The target was a bacterial HicB-like antitoxin domain-containing protein.

Target sequence: MKTFRYPIVIEKAKYNYAAYCPDFPGCVATAKTIEEVQQQLTEALISHLENLKASNQPIPATKSQLGYIDIQIEIPAS

Starting nanobody, numbered sequentially along the chain: QVQLQESGGGLVQAGGSLRLSCAASGRTSDIFQNGWYRQAPGKERELVATIYLGGNTYYADSVRGRFTIARDNAKNTVYLQMNSLNPEDTAVYYCNAHVPPDDDSPSEQYWGQGTQVTVSS

All structures and binding effects described here were computed, not measured.

The first variant carried Asp103Pro in CDR3, where the aspartate had no steady target contact. Computed against the starting design, our first incumbent, binding was flat. Proline found no partner either and was not kept.

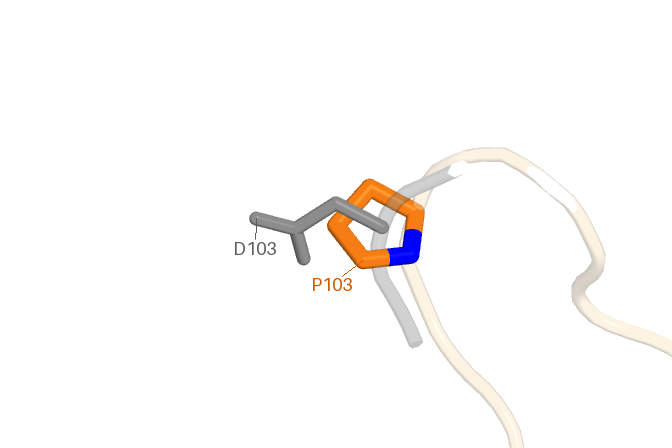
Asp103Pro, with no target residue close enough to draw; close-ups show old side chains gray, new ones orange and target residues blue. Throughout, dashed lines are the polar contacts of just the one model drawn; only those that persist from model to model count as bonds in the text.

Next, Asp103Pro was paired with His98Phe, replacing a CDR3 histidine that lay against target Val28. This variant was predicted to bind more weakly and could not be placed reliably. Since the proline alone was neutral, Phe98 was the likelier cause in this background.

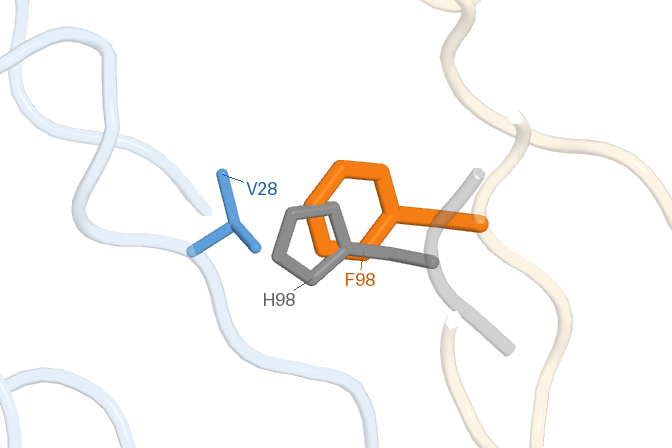
His98Phe beside target Val28.

Phe32Leu, Tyr52Trp and Gly54Arg came together. In CDR1, Phe32 covered target Ala18, Val28, Ala29 and Thr30. In CDR2, Tyr52 met target Tyr20 and hydrogen-bonded to the Pro25 backbone, while Gly54's backbone bonded to target Glu11. The prediction was a loss relative to the incumbent. With no dependable pose, I could not apportion blame.

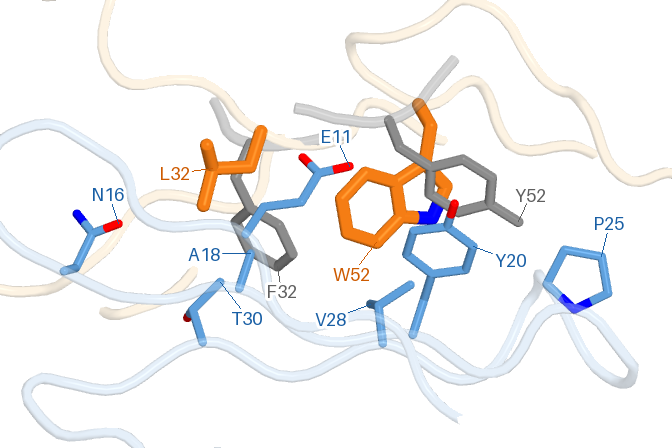
Tyr52Trp and Phe32Leu near target Ala18, Tyr20, Pro25 and Val28.

Phe32Leu returned with Tyr58Asp, removing a CDR2 ring that rested on target Pro25. The binding outlook was likely negative. Placement was again uncertain, but both mutations withdrew aromatic surface from largely nonpolar contacts.

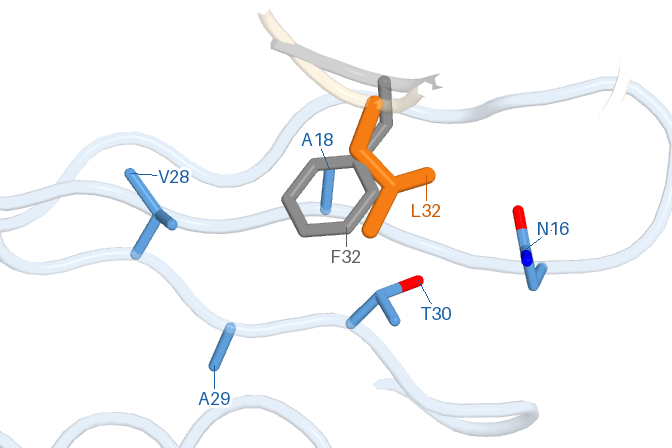
Phe32Leu, overlaid on the earlier pose, near target Ala18, Val28 and Thr30.

Phe32Asp, Gln33Leu and Tyr52Ile altered the same Phe32 and Tyr52 contacts, plus Gln33's contact with target Val28. The computed effect on binding was negative. No trustworthy pose emerged, though a carboxylate would plausibly be uncomfortable on the patch Phe32 had covered.

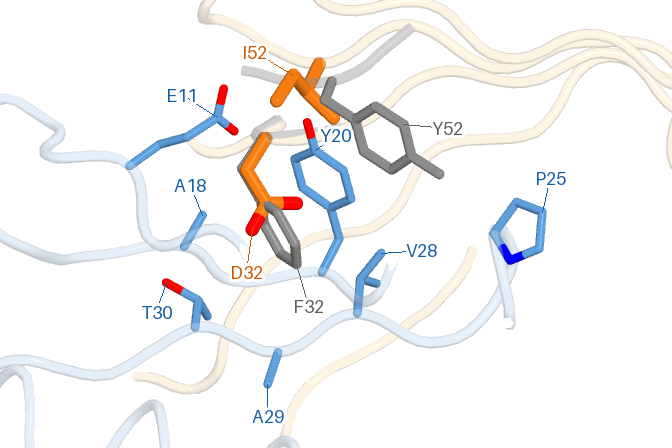
Tyr52Ile and Phe32Asp, overlaid on the earlier pose, near target Tyr20, Pro25 and Val28.

Pro100Asp, Asp102Gly and Asp103Pro reworked CDR3; of the old residues, only Pro100 had a steady contact, with target Thr30. This variant was predicted to bind more strongly and became the incumbent.

The pose shifted. Asp100 nestled against target Ala13, Tyr15 and Asn16, hydrogen-bonding to the Tyr15 and Asn16 backbone and the Asn16 side chain. Gly102's backbone also bonded to Asn16, and Pro103 leaned on Tyr15. Binder Ser29 gained a hydrogen bond and Asp30 a salt bridge to target Lys14, while Asp104 paired with target Lys32. Phe32 left target Ala29, and Gln33 left Val28. The new polar network probably outweighed those losses, though no single mutation could be credited.

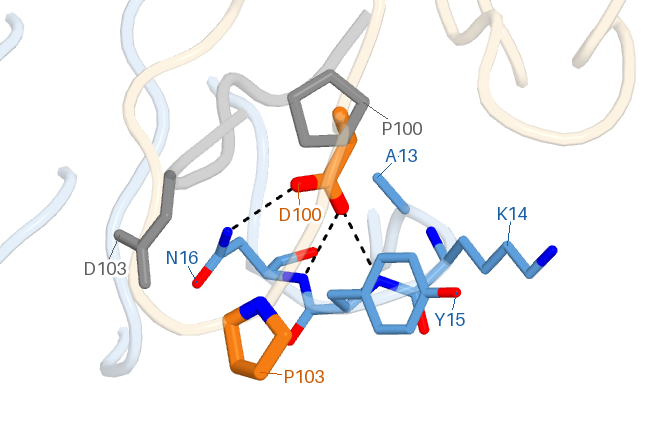
Pro100Asp and Asp103Pro, with the old binder overlaid on the new pose, near target Ala13, Lys14, Tyr15 and Asn16.

Leu53Asn, Tyr58Trp and Asp100Gln changed CDR2's leucine, which touched target Glu11 and Ala13, the ring on target Pro25, and the new aspartate. The result was a large predicted loss. The complex could not be modelled convincingly; disruption of Asp100's hydrogen bonds was one plausible cause.

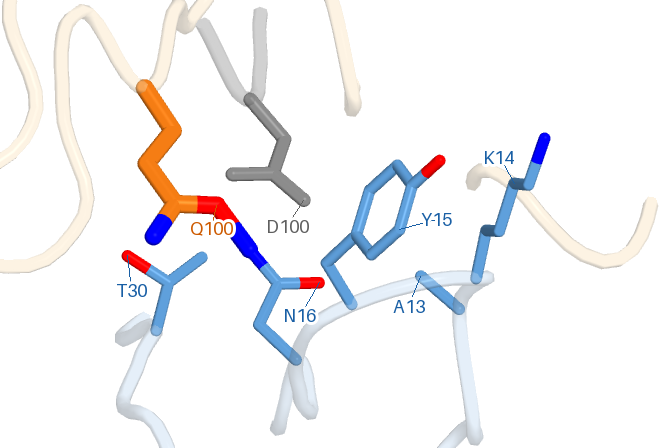
Asp100Gln near target Ala13, Lys14, Tyr15 and Asn16.

Ser29Asp and Tyr58His replaced the serine bonded to target Lys14 and the tyrosine on target Pro25. The outlook for binding was positive, and both were carried forward. His58 kept the proline contact with a smaller ring, while Asp29 only grazed Lys14. Charge complementarity may have helped, but the contacts did not clearly explain the gain.

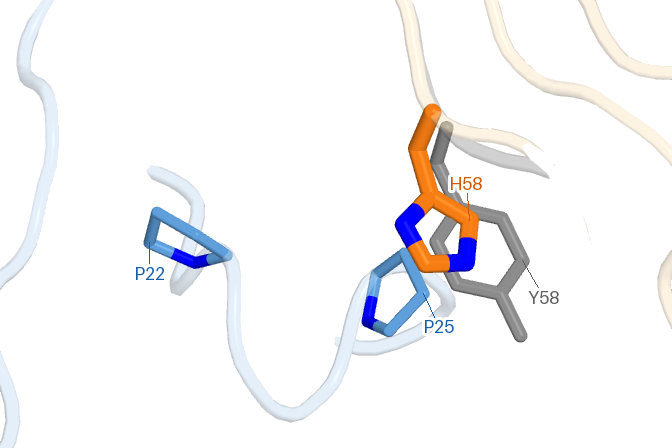
Tyr58His beside target Pro22 and Pro25.

Gln33Met removed a CDR1 amide that by now hydrogen-bonded to the backbone of target Pro25. Computed binding improved, giving a new incumbent. Methionine lightly brushed target Pro25, Gly26 and Val28. Perhaps a flexible nonpolar chain suited that surface better than an amide, which is costly to desolvate.

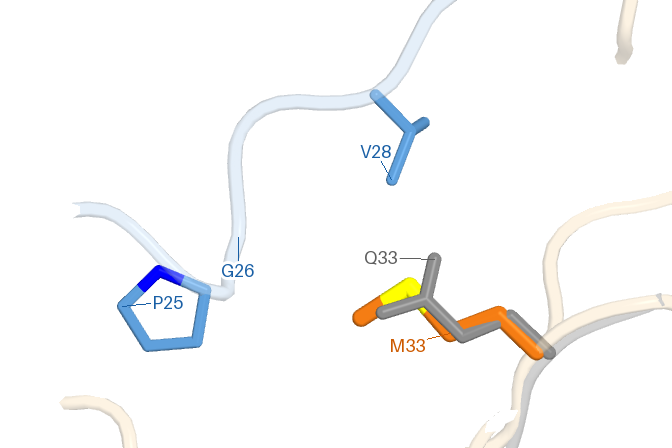
Gln33Met near target Pro25, Gly26 and Val28.

Thr57Ile changed a CDR2 residue without a steady target contact. The variant was predicted to bind about as strongly as the incumbent. Isoleucine also stayed clear of the target, and threonine was retained.

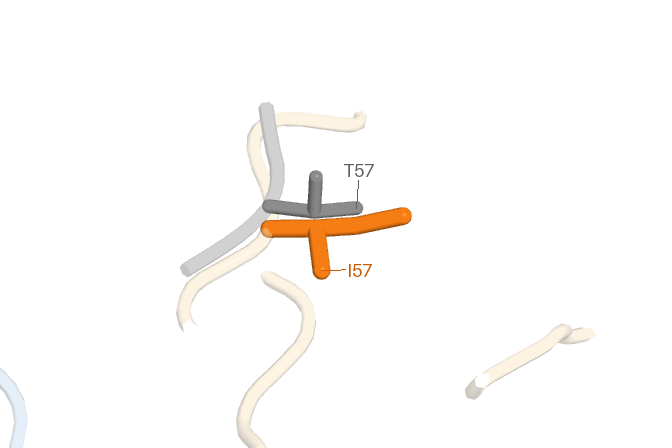
Thr57Ile, with no target residue close enough to draw.

Phe32Gln, Asp100Val and Gly102Leu replaced the ring over target Ala18, Val28 and Thr30 and both CDR3 residues bonded to target Asn16. The modelled result was a large loss. Gln32 bonded to Asn16 instead, Val100 kept only Tyr15, and Leu102 had no steady partner. Binder Asp29 gained a salt bridge, but Asp30 and Asp104 lost theirs. Giving up nonpolar cover and the CDR3 hydrogen bonds together probably explained it.

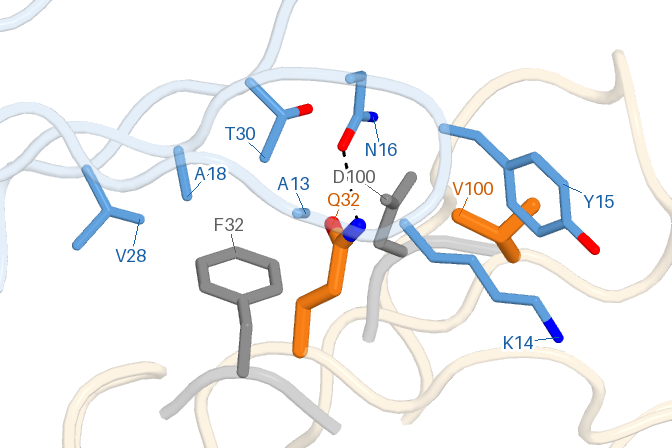
Asp100Val and Phe32Gln near target Tyr15, Asn16, Ala18 and Val28.

Asp30Gly, His98Phe and Pro101Glu followed. Asp30 had formed a salt bridge with target Lys14, His98 lay on target Val28, and Pro101 skimmed target Tyr15. The binding outlook was positive, and this became the incumbent. Gly30 and Glu101 made only glancing contacts, but binder Asp29 took over the Lys14 salt bridge, and Phe98 offered Val28 a more hydrophobic ring. Phe98 had appeared earlier in a losing variant, so either the shifted pose suited it or its companions supplied the gain.

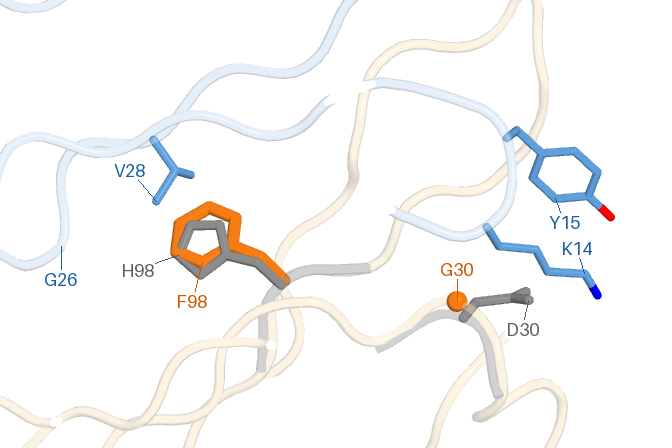
His98Phe and Asp30Gly near target Lys14, Tyr15, Gly26 and Val28.

Tyr52Phe, His58Trp and Gly102Phe altered the binder's contacts with target Tyr20, Pro25 and Asn16, respectively. Computed binding fell sharply. Yet all those contacts survived, and Phe52 also reached Pro25. Binder Asp104 traded its salt bridge with target Lys32 for simple contact and a backbone bond to Asn16. Added bulk may have strained the fit, but the contacts hardly explained so large a drop.

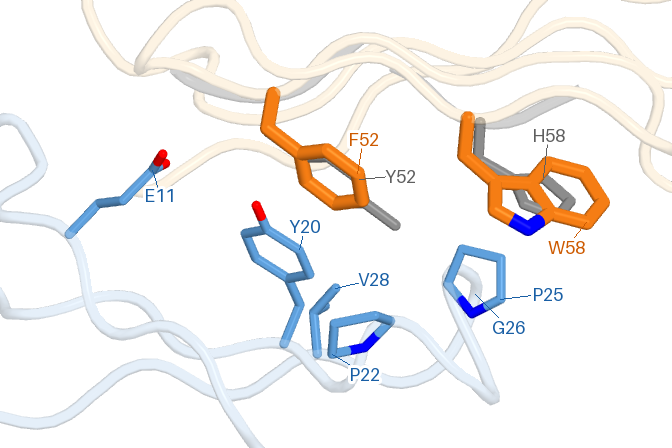
Tyr52Phe and His58Trp near target Tyr20, Pro22 and Pro25.

Ser105Glu changed a CDR3 serine at the fringe of target Asn16. Predicted binding matched the incumbent's. Glutamate remained just as peripheral and was not adopted.

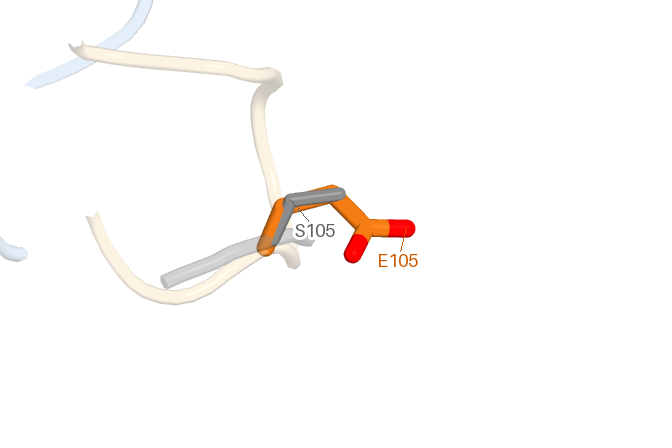
Ser105Glu, with no target residue close enough to draw.

Tyr52Arg, Leu53Val and Phe98Tyr came next. Tyr52 had met target Tyr20, Leu53 had touched target Ala13 and bonded through its backbone to Glu11, and Phe98 had covered target Val28. The prediction was a large loss. Arg52 formed a salt bridge with Glu11, and Tyr98 bonded to the target Gly26 backbone. However, Val53 disengaged, and binder Gly54 and Asn56 lost their hydrogen bonds to Glu11 and Tyr20. The new bonds apparently could not compensate for unseating CDR2.

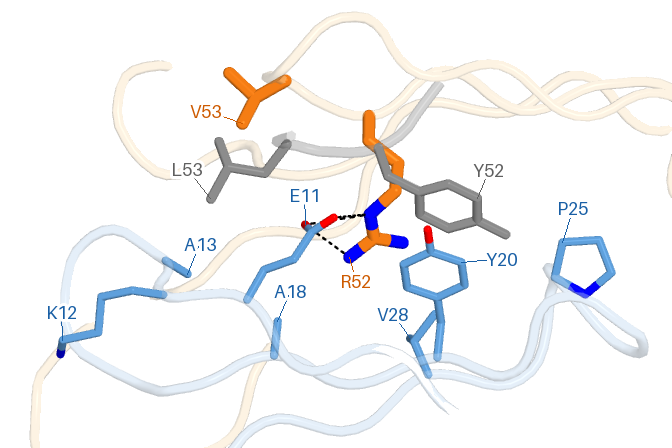
Tyr52Arg and Leu53Val near target Glu11, Ala13 and Tyr20.

Gly30Asp, Phe32Val and Gly102His replaced the glycine near target Lys14, the ring spanning target Ala18, Val28 and Thr30, and the glycine bonded to target Asn16. The binding outlook was negative. Asp30 now met target Tyr15, Val32 reached only Ala18, and His102 lost the backbone bond. Binder Asp100 also let go of target Ala13 and the Lys14 backbone, suggesting that both loops sat less snugly.

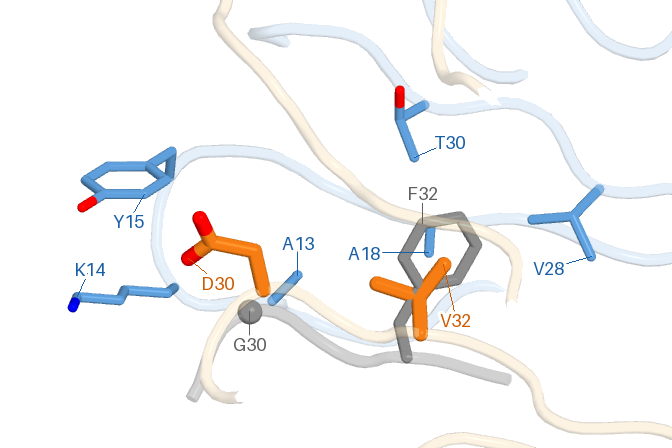
Phe32Val and Gly30Asp near target Lys14, Tyr15, Ala18 and Val28.

Gly30Lys, Pro103Asp and Ser107Phe changed that same CDR1 glycine, the proline on target Tyr15, and a CDR3 serine just reaching target Thr30. Computed binding was far weaker. Lys30 met Tyr15, Asp103 formed a salt bridge with target Lys32, and Phe107 reached target Val28. But binder Asp29 drew back from Lys14, and Asp100 again lost Ala13 and the Lys14 backbone. Disturbing the fit around this target loop probably cost more than the additions returned.

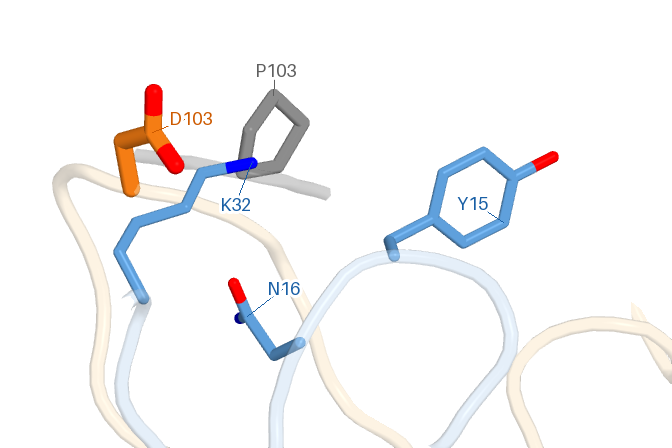
Pro103Asp near target Tyr15, Asn16 and Lys32.

The best design overall carried Ser29Asp, Asp30Gly, Gln33Met, Tyr58His, His98Phe, Pro100Asp, Pro101Glu, Asp102Gly and Asp103Pro. It was predicted to bind far better than the start, with moderate confidence in the modelled interface.

Final sequence: QVQLQESGGGLVQAGGSLRLSCAASGRTDGIFMNGWYRQAPGKERELVATIYLGGNTHYADSVRGRFTIARDNAKNTVYLQMNSLNPEDTAVYYCNAFVDEGPDSPSEQYWGQGTQVTVSS

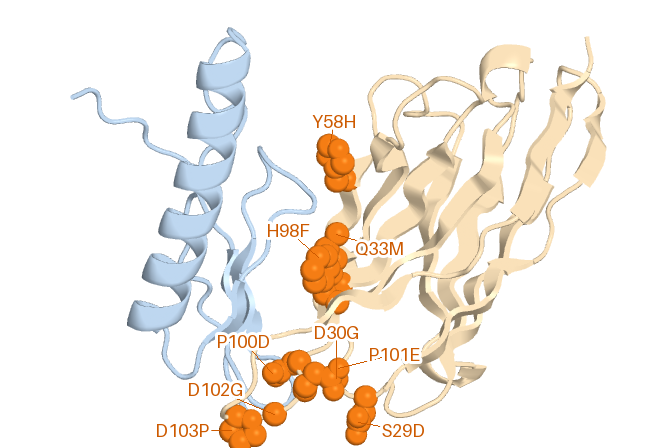
The final complex, with the target pale blue, the binder pale orange and side chains that differ from the start as orange spheres.

The predictions favored a binder that gripped the target's Ala13–Asn16 loop with Asp100, Gly102 and Pro103, supported by acidic residues at 29 and 104 facing target Lys14 and Lys32. On the largely nonpolar surface around target Val28 and Pro25, they favored Phe32, Met33 and Phe98, with His58 and framework Leu47 against the proline. In CDR2, they favored keeping Tyr52 and Asn56 at target Tyr20, and the Leu53–Gly54 backbone at target Glu11.

The changes to avoid were replacing Phe32, Tyr52, Leu53 or Asp100, enlarging Gly102 or the newly introduced Gly30, and putting tryptophan or aspartate at 58. These were all tried in combinations, so their individual costs remained uncertain. Single mutations at 57 and 105 offered no predicted benefit, and new salt bridges did not rescue variants that loosened the existing hydrogen bonds.